Researcher: The target is a stress-response A/B barrel domain-containing protein from Schumannella: MLRHVLIFTLKSDDPTEKAHQVAEIRAKLVGLMDVIPEIKRMDVPADSTGIPRNGDFAIDSDFDDAAGLQAYIDHPAHVEVAKFIGTLVASRAAIDFTL

The starting nanobody, numbered sequentially along its chain, is: QVQLQESGGGLVQAGGSLRLSCAASGGFSGFAAIAWFRQAPGKAREFAAGIYIKYGYIDYEDSVKGRFTISRDNAKNTMYLQMNSLKPEDTAVYYCAAGREGRDPFLGLEDDYDYWGKGTQVTVSS

In silico complex, binder last:
Amino acid sequence: MLRHVLIFTLKSDDPTEKAHQVAEIRAKLVGLMDVIPEIKRMDVPADSTGIPRNGDFAIDSDFDDAAGLQAYIDHPAHVEVAKFIGTLVASRAAIDFTL
Amino acid sequence: QVQLQESGGGLVQAGGSLRLSCAASGGFSGFAAIAWFRQAPGKAREFAAGIYIKYGYIDYEDSVKGRFTISRDNAKNTMYLQMNSLKPEDTAVYYCAAGREGRDPFLGLEDDYDYWGKGTQVTVSS
């Protein structure tokens, strides 16, 4: 099992706008589970604290292995969701690790 | 080691055209994506147009759609950006960039591009 964790910061500074954007991002990402069988788990939590140094939301996901992760990254449905996310985010950090 | 070199920048009046070139010394083999980024005065460097080589998919930032055309010539190891109907807002340093396999270039973030040219200045006068 490979765990794929990303932390994003949004471009927006408006808390209401950020909440709407995260909700839409979550719906699109979780919806990929319907069409990308390599996704074994997809969670998209928002930061609950508002601490200025924290990111705004995360992707917390599981795949069988690196090949499964790569198949998800390259999937046309993910490509469209990634493009959408890219219009909204300022930065990303990532870690991938085995369980 | 791949080196990227831009050319074709310059001064042009609004409504004019320029064609940028990016020569890749080692070619584009082994890259997932090649792209043009631009940095306007006082702003962050941002994605303008890209080719996702693995899929043959092309993407444009919304403000350049319909005016800019990205292409490549594999025989010449060169990427092009044809810029038409130029506006003063297009004034920027334009950078050629390339990202290796195992990156997610679809976010349009600088951190997913490993190799960068030095940039070429484009100035659009009103």

Modeller: Every structure and binding effect here is predicted rather than measured.

Researcher: Could I58T, at a binder CDR2 position with no lasting target contact, boost binding?

Modeller: No, predicted binding stays about level, so we keep the starting design. The threonine only grazes target K83, probably too lightly to matter.

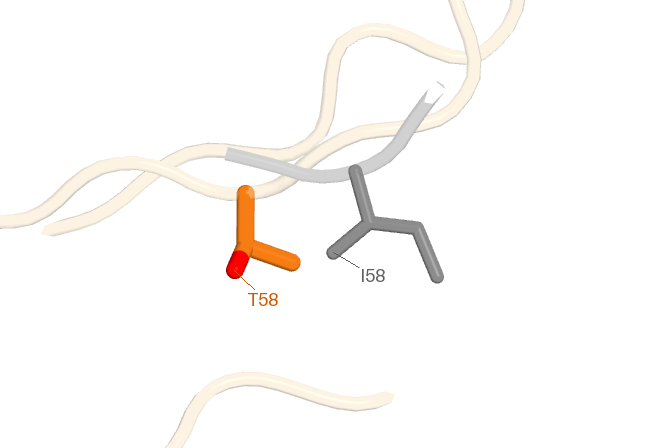
I58T, with no target residue near enough to draw; close-ups show old side chains in gray, new ones in orange and target residues in blue. Only one of the repeated predictions is pictured each time, with dashes for its possible hydrogen bonds; the text follows the consensus of the predictions, so the two can differ.

Researcher: Binder Y57 rests against target V79 and K83, hydrogen bonding to the lysine. Explain what Y57M does.

Modeller: It severely impairs predicted binding and is dropped. No reliable bound structure emerges, so blaming the lost tyrosine contacts is only a guess.

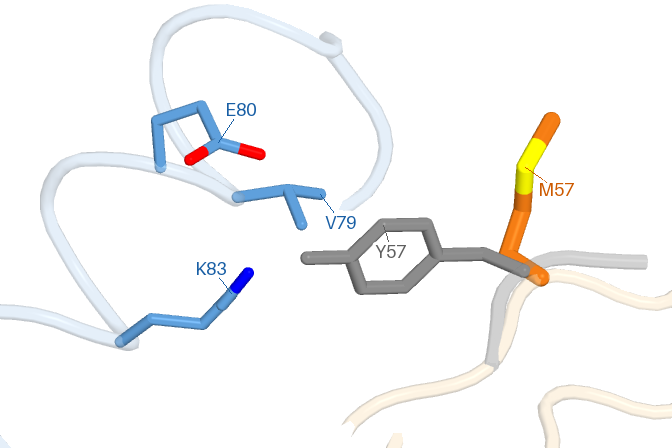
Y57M laid onto the earlier pose, with target V79, E80 and K83.

Researcher: In the binder's CDR3, R103 brushes target I73 and D104 sits against it, while G108 and D111 lack steady contacts. How does predicted affinity change with R103G, D104E, G108Q and D111E?

Modeller: It rises sharply, and this becomes the working design. Binder E104 hydrogen bonds to target H4, lies against L6 and H78, and makes a salt bridge and a backbone hydrogen bond with R92. Binder Q108 meets target T87, and binder E111 touches target S91 and bonds to the R92 backbone. Binder G103 skims target I73 and R92, while the neighbouring G102 gains a backbone hydrogen bond to that arginine.

Longer side chains and a flexible glycine may let the loop reach the target's strands, but no single mutation can take the credit.

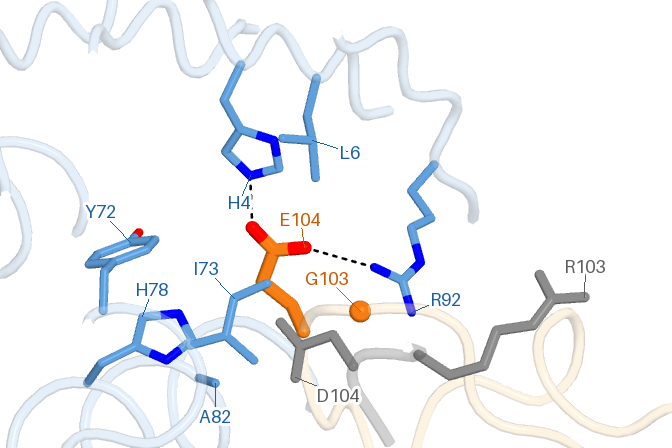
D104E and R103G, with target H4, L6, I73, H78 and R92.

Researcher: Binder Y57 now touches target V79 and K83, and binder P105 touches target V79 and A82. Binder F106 nestles among target F8, A82, I85, G86 and R92, and binder D112 pairs with that arginine. How does a design with Y57R, P105Y, F106L and D112P stack up?

Modeller: Far behind the working design in predicted binding, with no trustworthy placement on the target. Shrinking F106, removing a salt bridge and putting arginine near target K83 could each contribute.

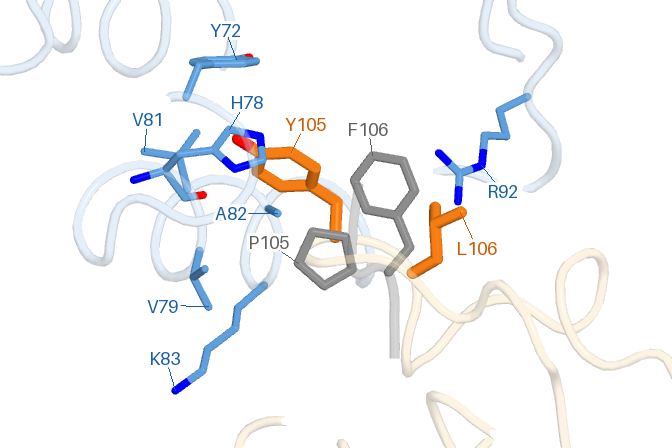
P105Y and F106L laid onto the earlier pose, with target H78, V79, A82 and R92.

Researcher: Could Y57I alone, replacing the binder tyrosine against target V79 and K83, strengthen binding?

Modeller: No, it reduces predicted binding, so tyrosine stays. Isoleucine keeps target V79 but loses K83. Binder E104 and F106 pick up target I73 and L6 respectively, while binder G102 loses its hydrogen bond. In this pose, the shorter side chain may cover too little of the helix.

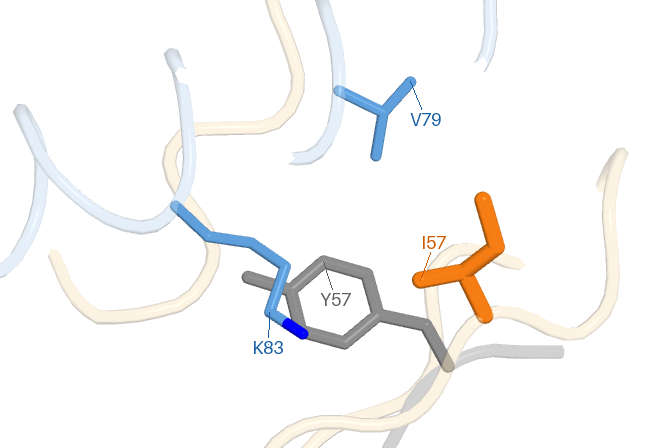
Y57I, with target V79 and K83.

Researcher: Explain what F106Y does to the binder ring lodged among target F8, A82, I85, G86 and R92.

Modeller: It impairs modelled binding and is not kept. Tyrosine occupies the same pocket, gaining target L6 and losing G86, which binder Q108 picks up. Binder E104 trades its target L6 contact and R92 salt bridge for an I73 contact and an H78 hydrogen bond, and binder G102 loses its bond. The largely nonpolar pocket probably offers little compensation for stripping water from a hydroxyl.

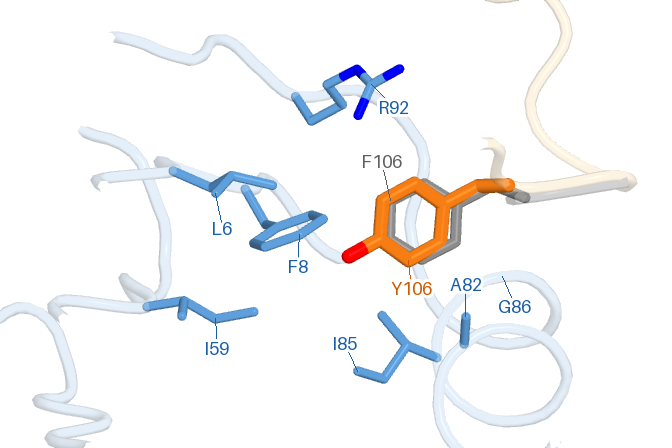
F106Y, with target L6, F8, A82, I85 and R92.

Researcher: Binder K54 forms a salt bridge with target D74. Binder P105 lies on the helix, F106 fills the pocket, and E111 holds target S91 and R92. Describe the effect of K54P, P105L, F106R and E111D.

Modeller: Predicted affinity falls steeply, so the working design stands. The pose is too uncertain to read contacts from, but placing a charge in that greasy pocket is one plausible cause.

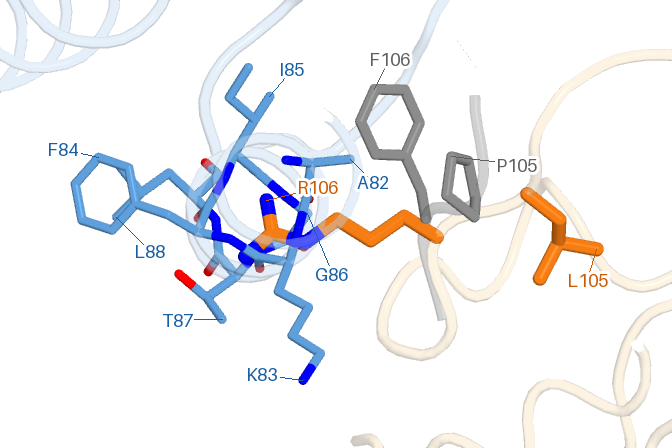
F106R and P105L laid onto the earlier pose, with target A82, K83, I85 and G86.

Researcher: Binder P105 sits against target V79 and A82. How does P105F compare with the working design?

Modeller: Ahead on predicted binding, and it is carried forward. Yet the phenylalanine makes no stable target contact. Binder Y55 gains a hydrogen bond to the target I73 backbone, and binder F106 reaches target L6. Binder E104 gains a hydrogen bond to target H78 but loses L6 and the R92 salt bridge, and binder G102 loses its bond. Replacing proline may let the loop settle differently, though these mixed changes don't clearly explain the gain.

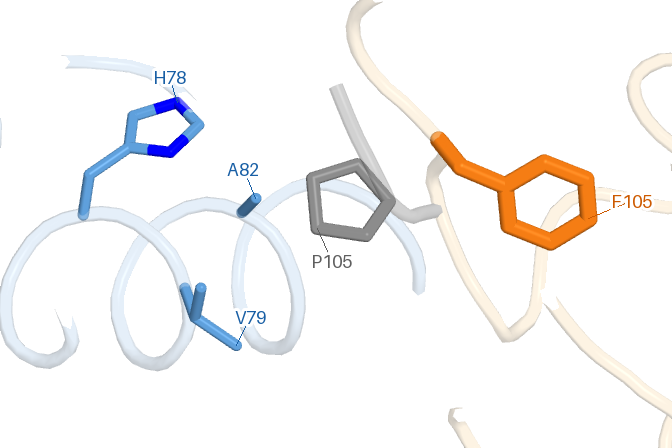
P105F, with target H78, V79 and A82.

Researcher: Could K54F, replacing the binder lysine paired with target D74, improve binding?

Modeller: No, computed binding weakens, and lysine stays. Phenylalanine finds no lasting partner, and binder F106 slips off target G86. The salt bridge is apparently given up for nothing in return.

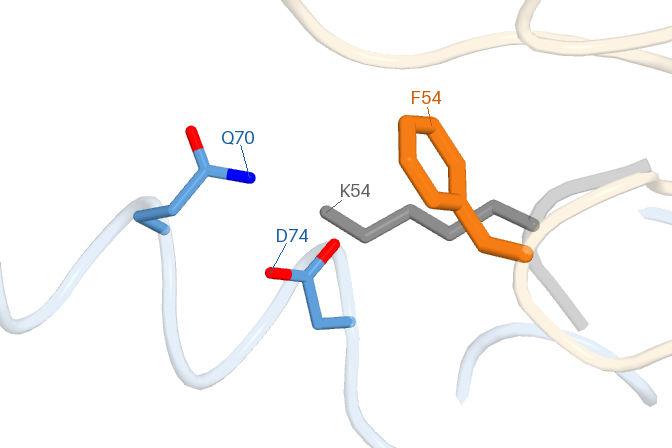
K54F, with target Q70 and D74.

Researcher: Binder Y55 hydrogen bonds to target D74 and the I73 backbone, and leans on D74 and V79. Explain what Y55G does.

Modeller: It leaves predicted binding essentially unchanged and is not adopted. Glycine keeps none of those contacts, so they may be worth little, perhaps because water serves those polar groups about equally well.

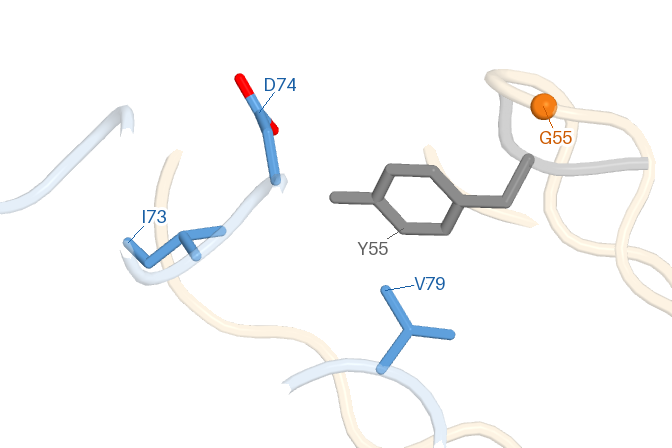
Y55G, with target I73, D74 and V79.

Researcher: Binder E101 has no steady partner, and G103 grazes target I73. Binder E104 engages target H4, I73, H78 and R92, and binder Q108 touches target T87. What happens with E101Y, G103K, E104D and Q108G?

Modeller: Predicted affinity falls a long way, and the set is discarded. No dependable complex emerges. Shortening the binder's side chains at 104 and 108 while losing glycine at 103 may undo the loop's fit.

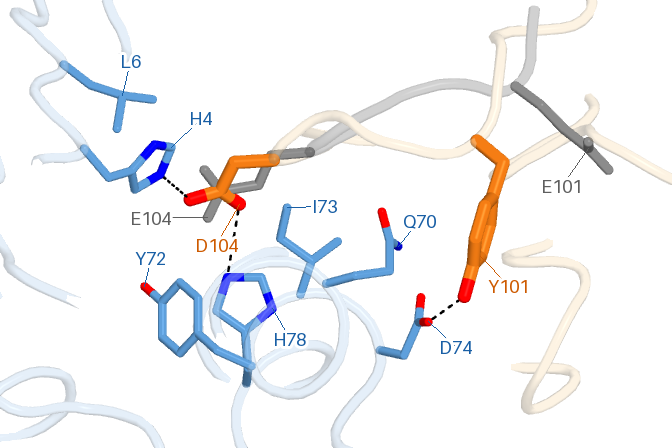
E104D and E101Y, with target H4, L6, I73 and H78.

Researcher: Binder E104 hydrogen bonds to target H4 and H78. How does E104M alone stack up?

Modeller: Behind the working design in the predictions, so glutamate stays. Methionine still lies against target H78 and keeps the backbone bond with R92, but loses both histidine hydrogen bonds and the I73 contact. That suggests the site needs hydrogen bond acceptors as well as length.

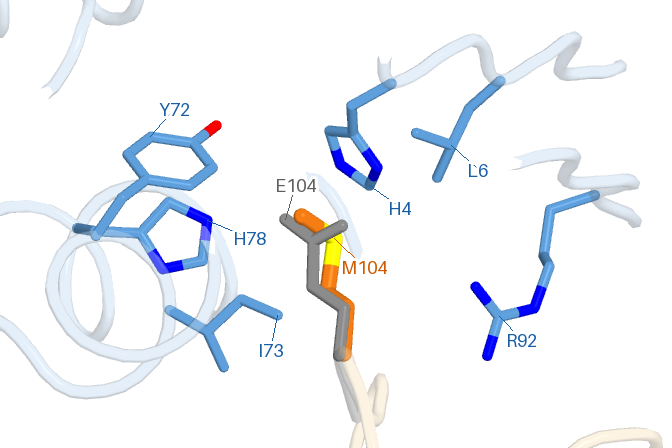
E104M, with target H4, I73, H78 and R92.

Researcher: Binder Y57 now lies against target V79 and E80, hydrogen bonding to E80. Could Y57I boost binding in this background?

Modeller: Yes, predicted binding improves, and it joins the working design. Isoleucine rests on target K83, plausibly along the lysine's hydrocarbon stem. The same mutation hurts when binder position 105 is proline, and P105F is the only difference between the backgrounds. The CDR3 change may therefore alter how CDR2 meets the helix.

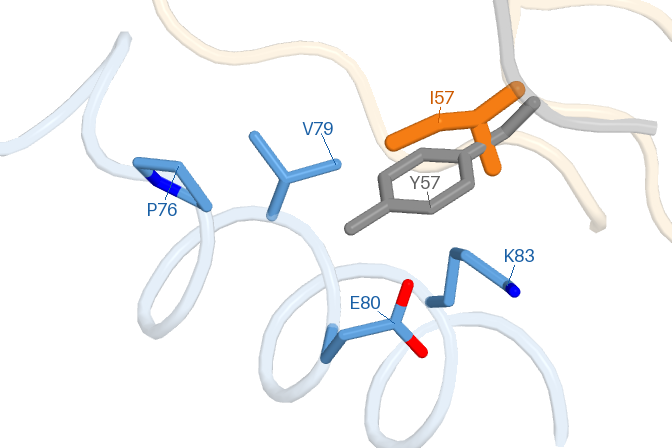
Y57I, with target V79, E80 and K83.

Researcher: Explain what Y55F does, given the binder tyrosine's hydrogen bonds to target I73 and D74.

Modeller: It leaves expected binding about the same, so tyrosine remains. The ring still touches target D74 and V79 without the hydrogen bonds. As with glycine, those bonds appear dispensable.

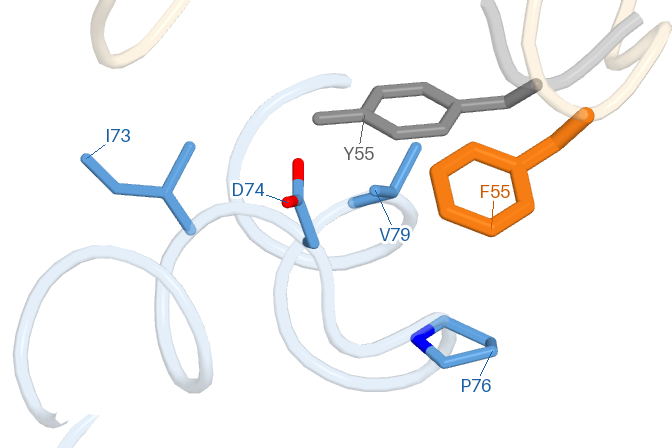
Y55F, with target I73, D74 and V79.

Researcher: Binder Y52 contacts target V79 and K83, and binder F106 fills the pocket. Binder E111 and D112 meet target S91 and R92 respectively. Describe the change from Y52W, F106G, E111R and D112W.

Modeller: Predicted affinity drops heavily, and none is kept. Without a credible pose the cause is uncertain, but emptying the pocket and removing acids near target R92 are both suspects.

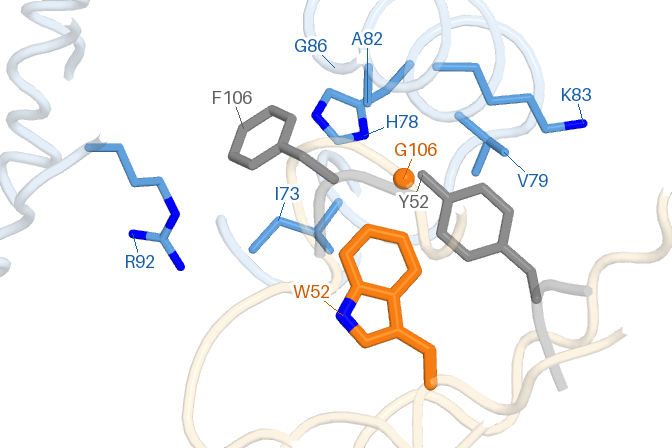
F106G and Y52W, with target V79, A82, K83, G86 and R92.

Researcher: Binder F28, in CDR1, has no regular target contact. Binder G103 skims target I73, while binder F106 occupies the pocket and Q108 meets target T87. How does a design with F28I, G103R, F106Y and Q108G compare?

Modeller: It trails the working design in predicted binding and is set aside. Binder I28 stays unengaged, Y106 keeps the pocket contacts, and G108 only brushes target K11 and G86. Binder R103 comes close to the likewise positive target R92. Repulsion, the added hydroxyl and the lost target T87 contact may share the blame.

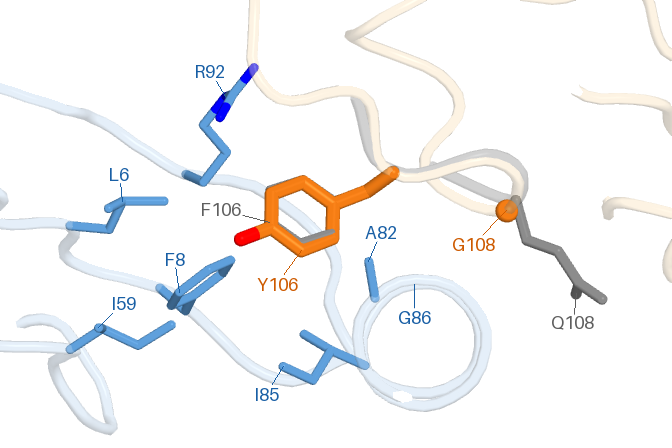
F106Y and Q108G, with target L6, F8, I85, G86 and R92.

Researcher: Which design is best overall?

Modeller: The one carrying Y57I, R103G, D104E, P105F, G108Q and D111E. Its interface is confidently modelled, and it is predicted to bind far better than the start: QVQLQESGGGLVQAGGSLRLSCAASGGFSGFAAIAWFRQAPGKAREFAAGIYIKYGIIDYEDSVKGRFTISRDNAKNTMYLQMNSLKPEDTAVYYCAAGREGGEFFLQLEEDYDYWGKGTQVTVSS

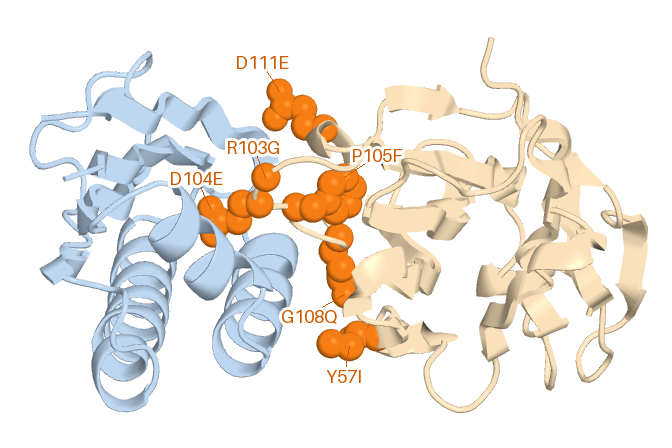
The final complex, with the target pale blue, the binder pale orange and side chains that differ from the start as orange spheres.

Researcher: What does this target want from a binder?

Modeller: The predictions favor a CDR3 with phenylalanine at 106, in the pocket lined by target L6, F8, A82 and I85, and glutamate at 104, bonding to target H4 and H78. Binder Q108, L109, E111 and D112 cover the target stretch from T87 to R92, though their individual worth, like that of binder G103, is not isolated. Binder F105 seems to help indirectly.

In CDR2, they favor lysine at 54 opposite target D74, and isoleucine at 57 against target K83 once binder F105 is present. Binder position 55 tolerates glycine or phenylalanine.

They argue against a hydroxyl at binder 106 and against swapping the charges at 54 or 104 for nonpolar groups. On the weaker evidence of combined mutations, they also discourage a small or charged residue at 106 and positive charge near target R92.